Mutations in a minibinder against Neisseria meningitidis trigger factor

A tyrosine on one strand of the target lay where both of the binder's contact helices met it, between a hydrophobic pocket and the neighboring sheet. The target was the FKBP-type PPIase domain of trigger factor from Neisseria meningitidis serogroup B, and the binder was a 90-residue minibinder. All structures and binding effects described here were computed, not measured.

Target sequence: GDRVIIDFEGKIDGEPFAGGASKNYAFVLGASQMLPEFEAGVVGMKAGESKDVTVNFPEDYHGKDVAGKTAVFTITLNNVSEATLP

Starting binder sequence: SNYTKEEMEEFIKKYGLYEEARKKAKEIGVSDEIFEQVVEIVLNNAGKDMFARIKGINAFAEKLPPEEAEKFKKAVEEFFVIVDEKLAQQ

Structure prediction before any mutation:
């Protein structure tokens, strides 16, 4: 999958939470390291675009402070590049 | 992605990813001593989601001066990218 660099800030009931925000965070789309709703929100974004993505944390989510809660993430796509293949 | 720490360590060794990550960490300005913590964070969190990874990064980064914390965060994130890209090729 493509390598992306994003800014994001997540809020639950209007309040930021630990681990819910980052700037210039780099990751690879399609590597299955994130919640499906978050990743789906990033797929198809264009560089420079910002949008809000709603994520429902599973009840059994490993982070107890957020499990079963709904967050709204404001995501900005800063850069996207194609994966380098061997 | 439900990789044990041991499975992740073996994968990283098999494909020479330590060397690639160490080179990137040096370019960022992370010392060899701090790189040991980069490796620990990656081994413990590579099989987890982005939010768990960020919490793992921040738990150590908050112990560092701001400039060093930023370099540490970048080095960990780049190592995650190296691992994620290699996994995607398998």
């Amino acid at each position: 999958g493509d390598r992306v660099i994003i800014d994001f800030e997540g809020k639950i009931d209007g309040e930021p939470f630990a681990g819910g925000a980052s700037k210039n965070y780099a990751f690879v789309l399609g590597a299955s390291q994130m919640l499906p709703e978050f990743e789906a929100g990033v797929v198809g974004m264009k560089a420079g675009e910002s949008k809000d993505v709603t994520v429902n944390f599973p009840e059994d989510y490993h982070g107890k402070d957020v499990a079963g809660k709904t967050a709204v993430f404001t995501i900005t796509l800063n850069n996207v590049s194609e994966a380098t293949l061997p | 992605s439900n990789y044990t720490k041991e499975e992740m360590e073996e994968f990283i060794k098999k494909y020479g990813l330590y060397e690639e990550a160490r080179k990137k960490a040096k370019e960022i300005g992370v010392s060899d001593e701090i790189f040991e913590q980069v490796v620990e964070i990656v081994l413990n969190n590579a099989g987890k989601d982005m939010f768990a990874r960020i919490k793992g990064i921040n738990a150590f980064a908050e112990k560092l001066p701001p400039e060093e914390a930023e370099k540490f965060k970048k080095a960990v994130e780049e190592f995650f990218v190296i691992v994620d890209e290699k996994l995607a090729q398998q």

At the start, binder helix 4 set M50, F51 and I54 into the pocket formed by that tyrosine, Y25, and target residues including F8, F38 and F57. Binder D49, in the preceding loop, hydrogen-bonded to target Y61 and H62, while helix 5 ran across target R3, A26 and V28. Each mutant was made from, and compared with, the best design so far, and only improvements were carried forward.

K48Q left predicted binding about the same. Lysine and glutamine in this binder loop both only grazed target Q33, so the charge probably contributed little.

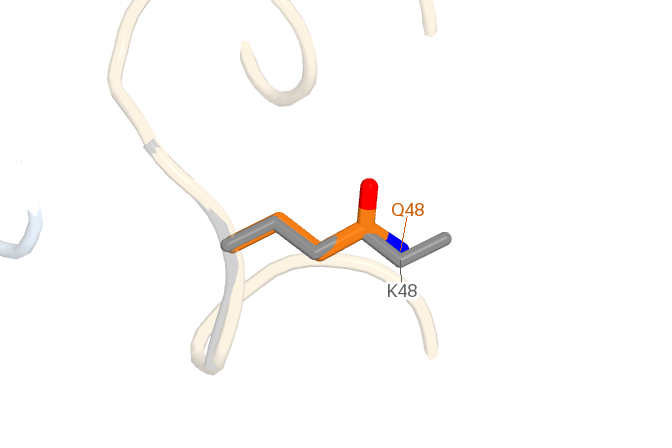
K48Q, with the old side chain in gray and the new in orange; target residues, blue in other close-ups, are too distant to appear. Each close-up shows one of several predicted models, with close polar atoms joined by dashes; the text follows the consensus of the predictions, so the two can differ.

R53Y was predicted to bind more weakly. The arginine on helix 4 had only brushed target Y25, and the tyrosine mutant could not be placed with confidence, so the contacts did not explain the loss.

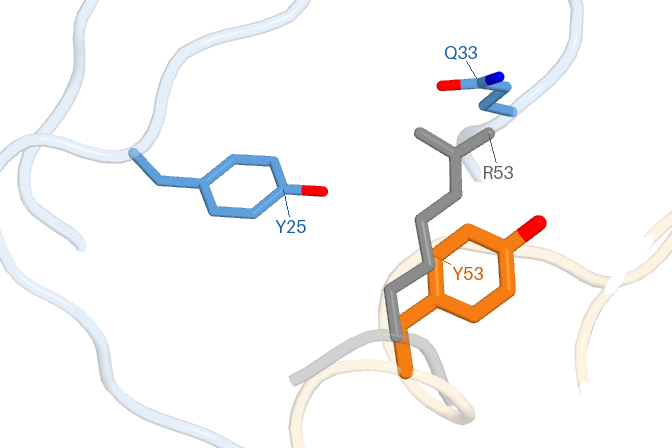
R53Y with target Y25 and Q33.

D49E had a neutral predicted effect and was not kept. The longer glutamate preserved the hydrogen bonds to target Y61 and H62 and the packing against Y61. It also reached target Q33, and binder A52 met H62, without evident benefit.

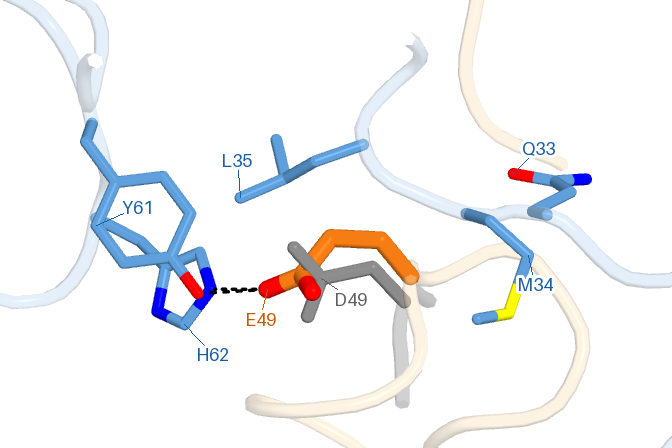
D49E among target Q33, M34, L35, Y61 and H62.

V81T was expected to reduce affinity. Valine on helix 5 had rested on target R3 and A26, whereas threonine found no lasting contact. Binder D49 also lost its hydrogen bond to target H62, though binder I54 gained contact with target S22. Threonine replaces a methyl with a hydroxyl, which may have suited this packing site poorly.

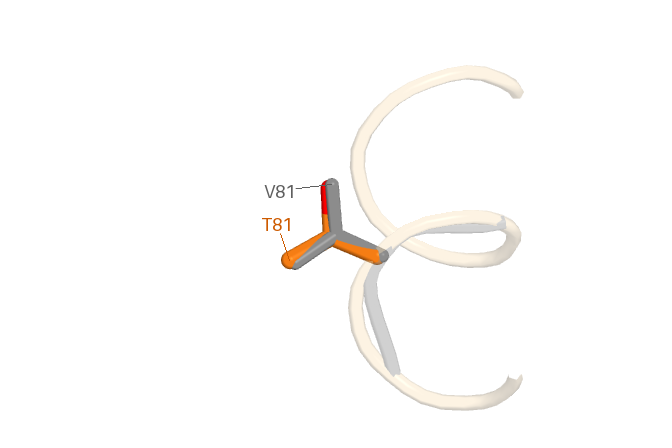
V81T, with the old binder laid onto the new pose.

The predicted effect of D49S was negative. No reliable pose emerged for the mutant, but a short, uncharged serine plausibly could not reproduce the carboxylate's hydrogen bonds to target Y61 and H62.

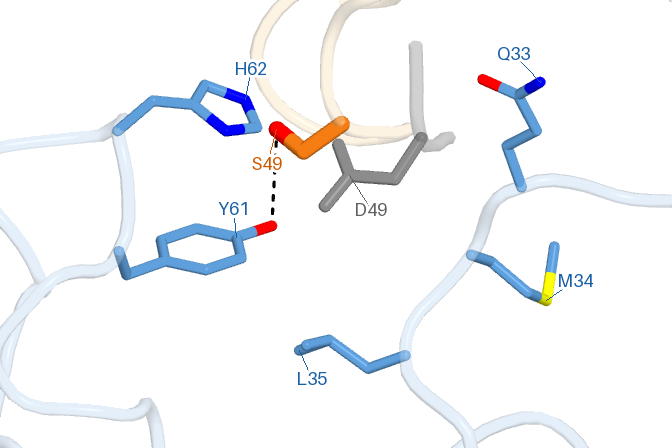
D49S with target Q33, M34, L35, Y61 and H62.

Q89L made little difference to predicted binding. Glutamine near the end of helix 5 had leaned on target P86, and leucine, although more hydrophobic, only skimmed it.

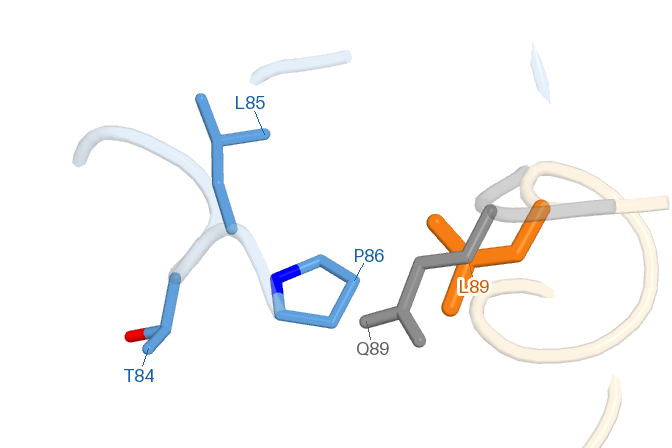
Q89L beside target T84, L85 and P86.

With K48R, predicted affinity was essentially unchanged. Arginine retained the positive charge and, like lysine, had only a glancing contact with target Q33.

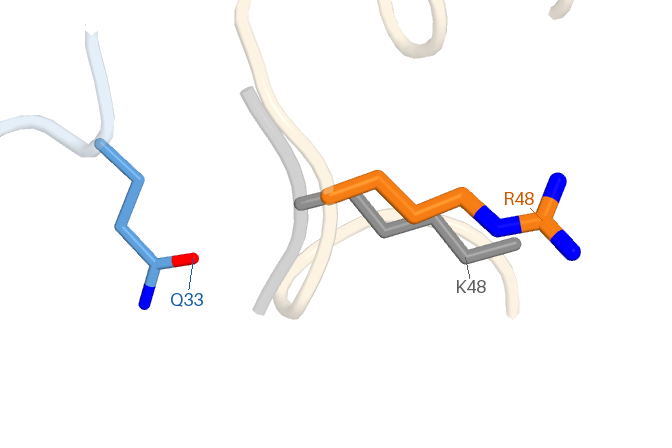
K48R near target Q33.

F51L was predicted to bind more tightly and became the best design so far. Phenylalanine on helix 4 had contacted target F8, L35, F38, F57 and F73. Leucine kept L35 and F57, gave up the others and added Y61. A smaller aliphatic side chain may have fitted this aromatic pocket more easily than a rigid ring, though the contacts alone did not show why.

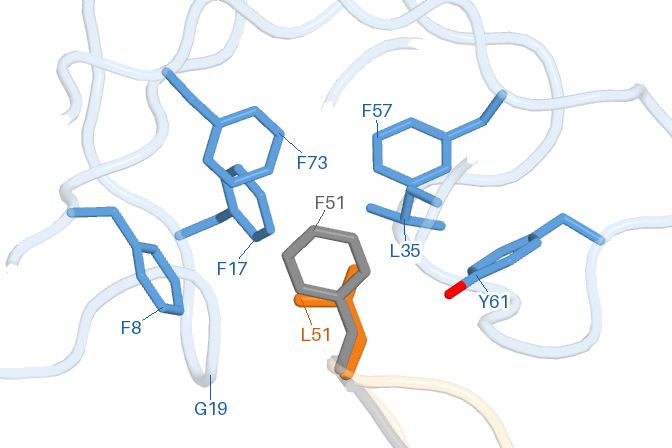
F51L among target F8, L35, F57, Y61 and F73.

Predicted binding was much weaker with V81Y. Valine, which now sat against target A26 and V28, gave way to a tyrosine that held only V28. Binder L51 lost target Y61, and binder D84 lost its hydrogen bond and packing with target S32. The ring was probably too bulky for the space beneath helix 5.

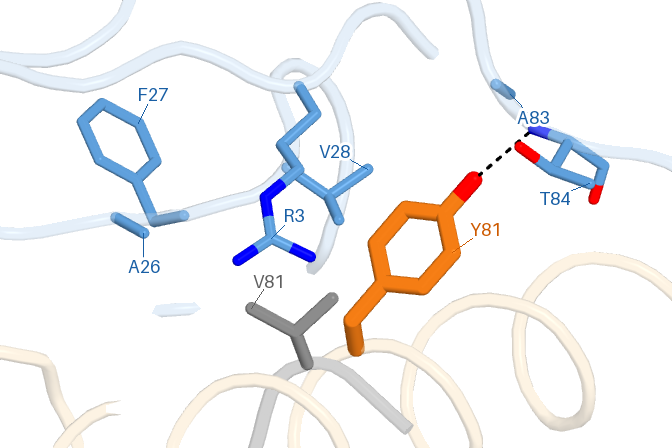
V81Y with target R3, A26, F27 and V28.

M50F had a strongly negative predicted effect. Both side chains on helix 4 touched target F8, Y25, M34 and F38, and the backbone hydrogen bond to target Q33 survived. Elsewhere, binder D49 stopped packing against target H62, and binder D84 parted from target S32. Flexible methionine may have followed the pocket's shape where a ring forced the binder to shift.

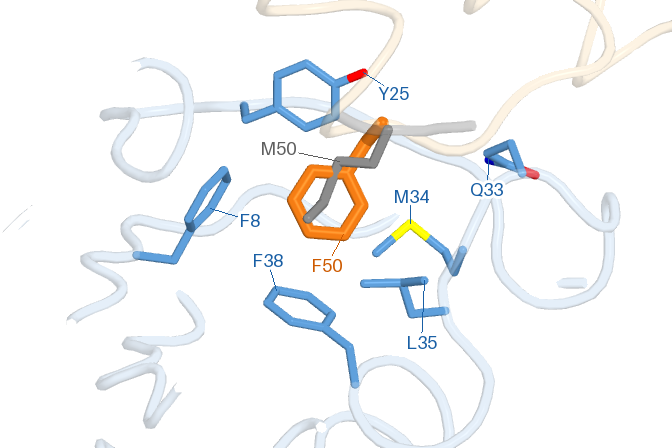
M50F among target F8, Y25, Q33, M34 and F38.

Q89M was predicted to bind about as well as the best design so far. By this stage the glutamine had no stable partner on the target, and methionine found none either.

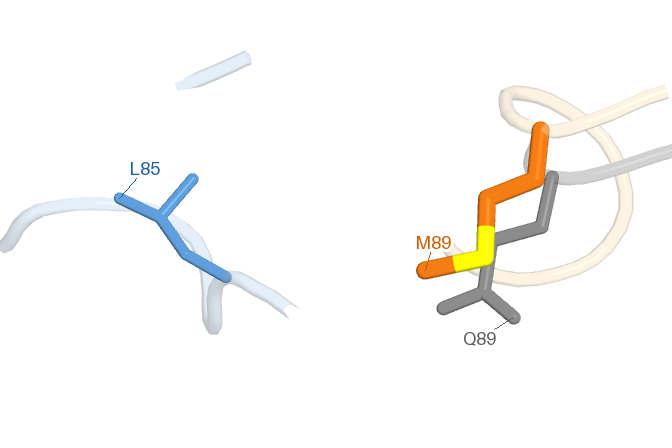
Q89M near target L85.

D49E, tried again with L51 in place, was expected to reduce affinity. Glutamate still hydrogen-bonded to target Y61 and H62, but it lacked aspartate's packing against H62, and binder L51 lost contact with Y61. The extra methylene, tolerated earlier, may have become awkward once binder residues 49 and 51 shared that tyrosine.

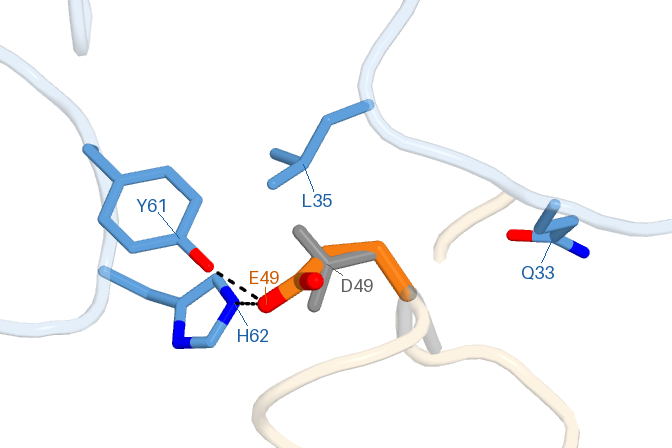
D49E with target Q33, L35, Y61 and H62.

D84T was predicted to bind far more weakly. Aspartate on helix 5 had touched target A31 and S32 and hydrogen-bonded to S32. Threonine lay against V28 and A31 without that bond, while binder V81 regained target R3. Losing the carboxylate may have mattered, as may placing a beta-branched residue in a helix.

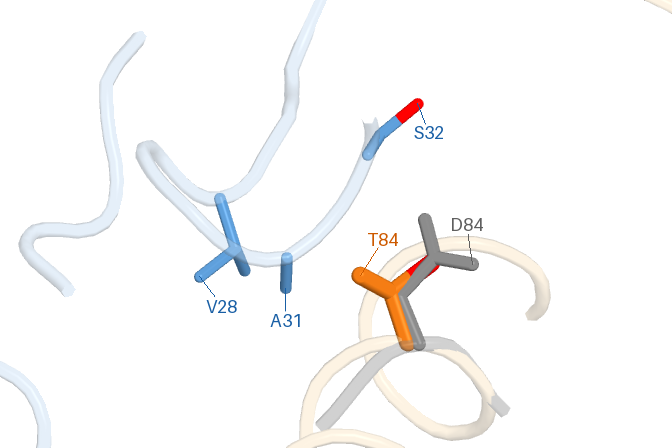
D84T beside target V28, A31 and S32.

For D49T, predicted binding was much weaker. The model gave no trustworthy placement to compare with aspartate's hold on target Y61 and H62. As with serine, a small hydroxyl side chain seemed a poor substitute for the acid.

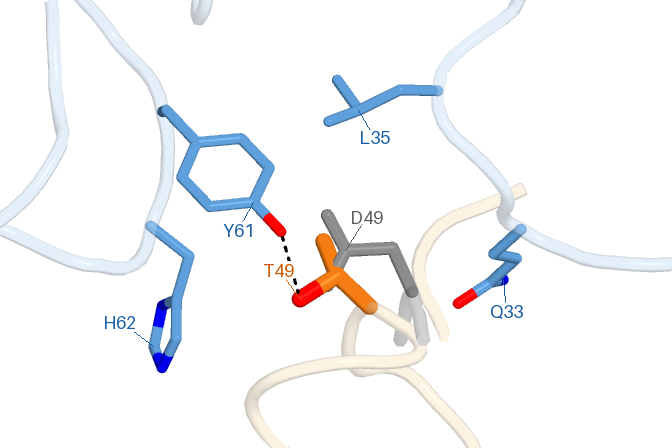
D49T with target Q33, L35, Y61 and H62.

A88L was expected to enhance affinity and was carried forward. Alanine, late in helix 5, had scarcely reached target A31, whereas leucine covered both G30 and A31. These small loop residues leave room for a larger nonpolar partner, which likely explained the gain. Binder E77 also gained a hydrogen bond to the backbone of target A26, and binder L51 lost target Y61. Binder D84 traded target S32 for V28, so its bond to S32 was apparently dispensable here.

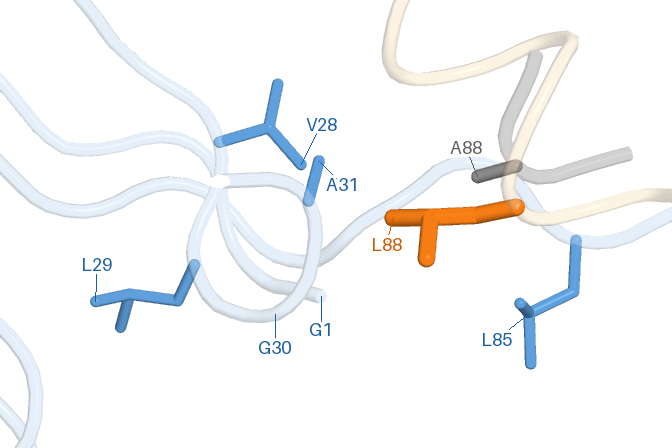
A88L with target V28, L29, G30 and A31.

L51M left predicted affinity about level, and leucine stayed. Leucine had touched target L35 and F57, while methionine lay against F17, G19, Y61 and V66, and binder K55 picked up target A18 and G19. The pocket appeared to accept either arrangement.

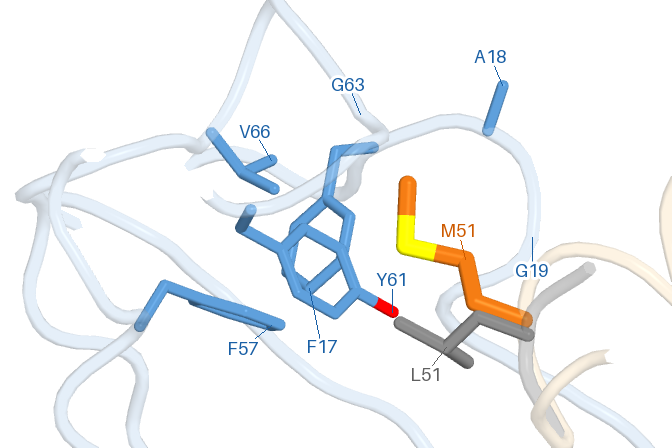
L51M among target F17, G19, F57, Y61 and V66.

The predicted effect of E77L was positive, and the mutation was kept. Glutamate on helix 5 had rested on target Y25 and hydrogen-bonded to the backbone of target A26. Leucine kept only the Y25 contact, but a nonpolar side chain probably suited the ring better than a charged one. Changes elsewhere may also have helped: binder L51 regained target Y61, and binder K73 and D84 formed hydrogen bonds to target S22 and Q33, respectively.

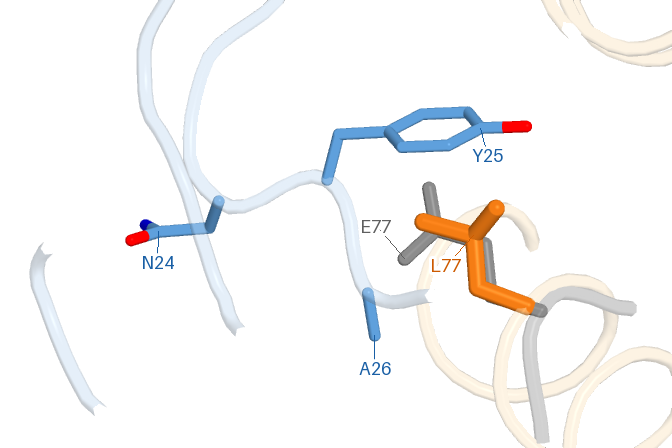
E77L beside target N24, Y25 and A26.

The best design overall combined F51L, A88L and E77L. It was predicted to bind far more tightly than the starting binder, and its interface was modelled with confidence.

Final binder sequence: SNYTKEEMEEFIKKYGLYEEARKKAKEIGVSDEIFEQVVEIVLNNAGKDMLARIKGINAFAEKLPPEEAEKFKKAVLEFFVIVDEKLLQQ

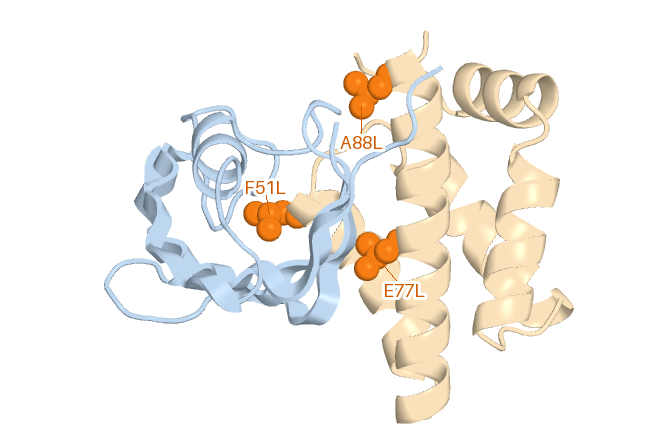
The final complex, with the target in pale blue, the binder in pale orange and the side chains from F51L, E77L and A88L as orange spheres.

In the target's aromatic pocket, the predictions favored nonaromatic hydrophobic side chains on the binder: M50 against target F8, Y25, M34 and F38, and leucine or methionine at position 51, near target F57 and Y61. Binder I54, never varied, covered target F8 and Y25. At the pocket's edge they favored an acid at binder position 49, preferably aspartate, to hydrogen-bond with target Y61 and H62.

Along binder helix 5, they favored leucine at 77 on target Y25, a compact valine at 81 over target A26 to V28, aspartate at 84 beside target A31 and Q33, and leucine at 88 on target G30 and A31. Binder E78 formed a salt bridge with target R3, and binder K24 placed a like charge near that arginine, but neither was tested. Binder positions 48 and 89 were indifferent to the mutations tried. The predictions argued against aromatic rings at binder positions 50, 51 and 81, against small hydroxyl side chains at 49, 81 and 84, and against tyrosine in place of R53, which ended up hydrogen-bonded to target Q33.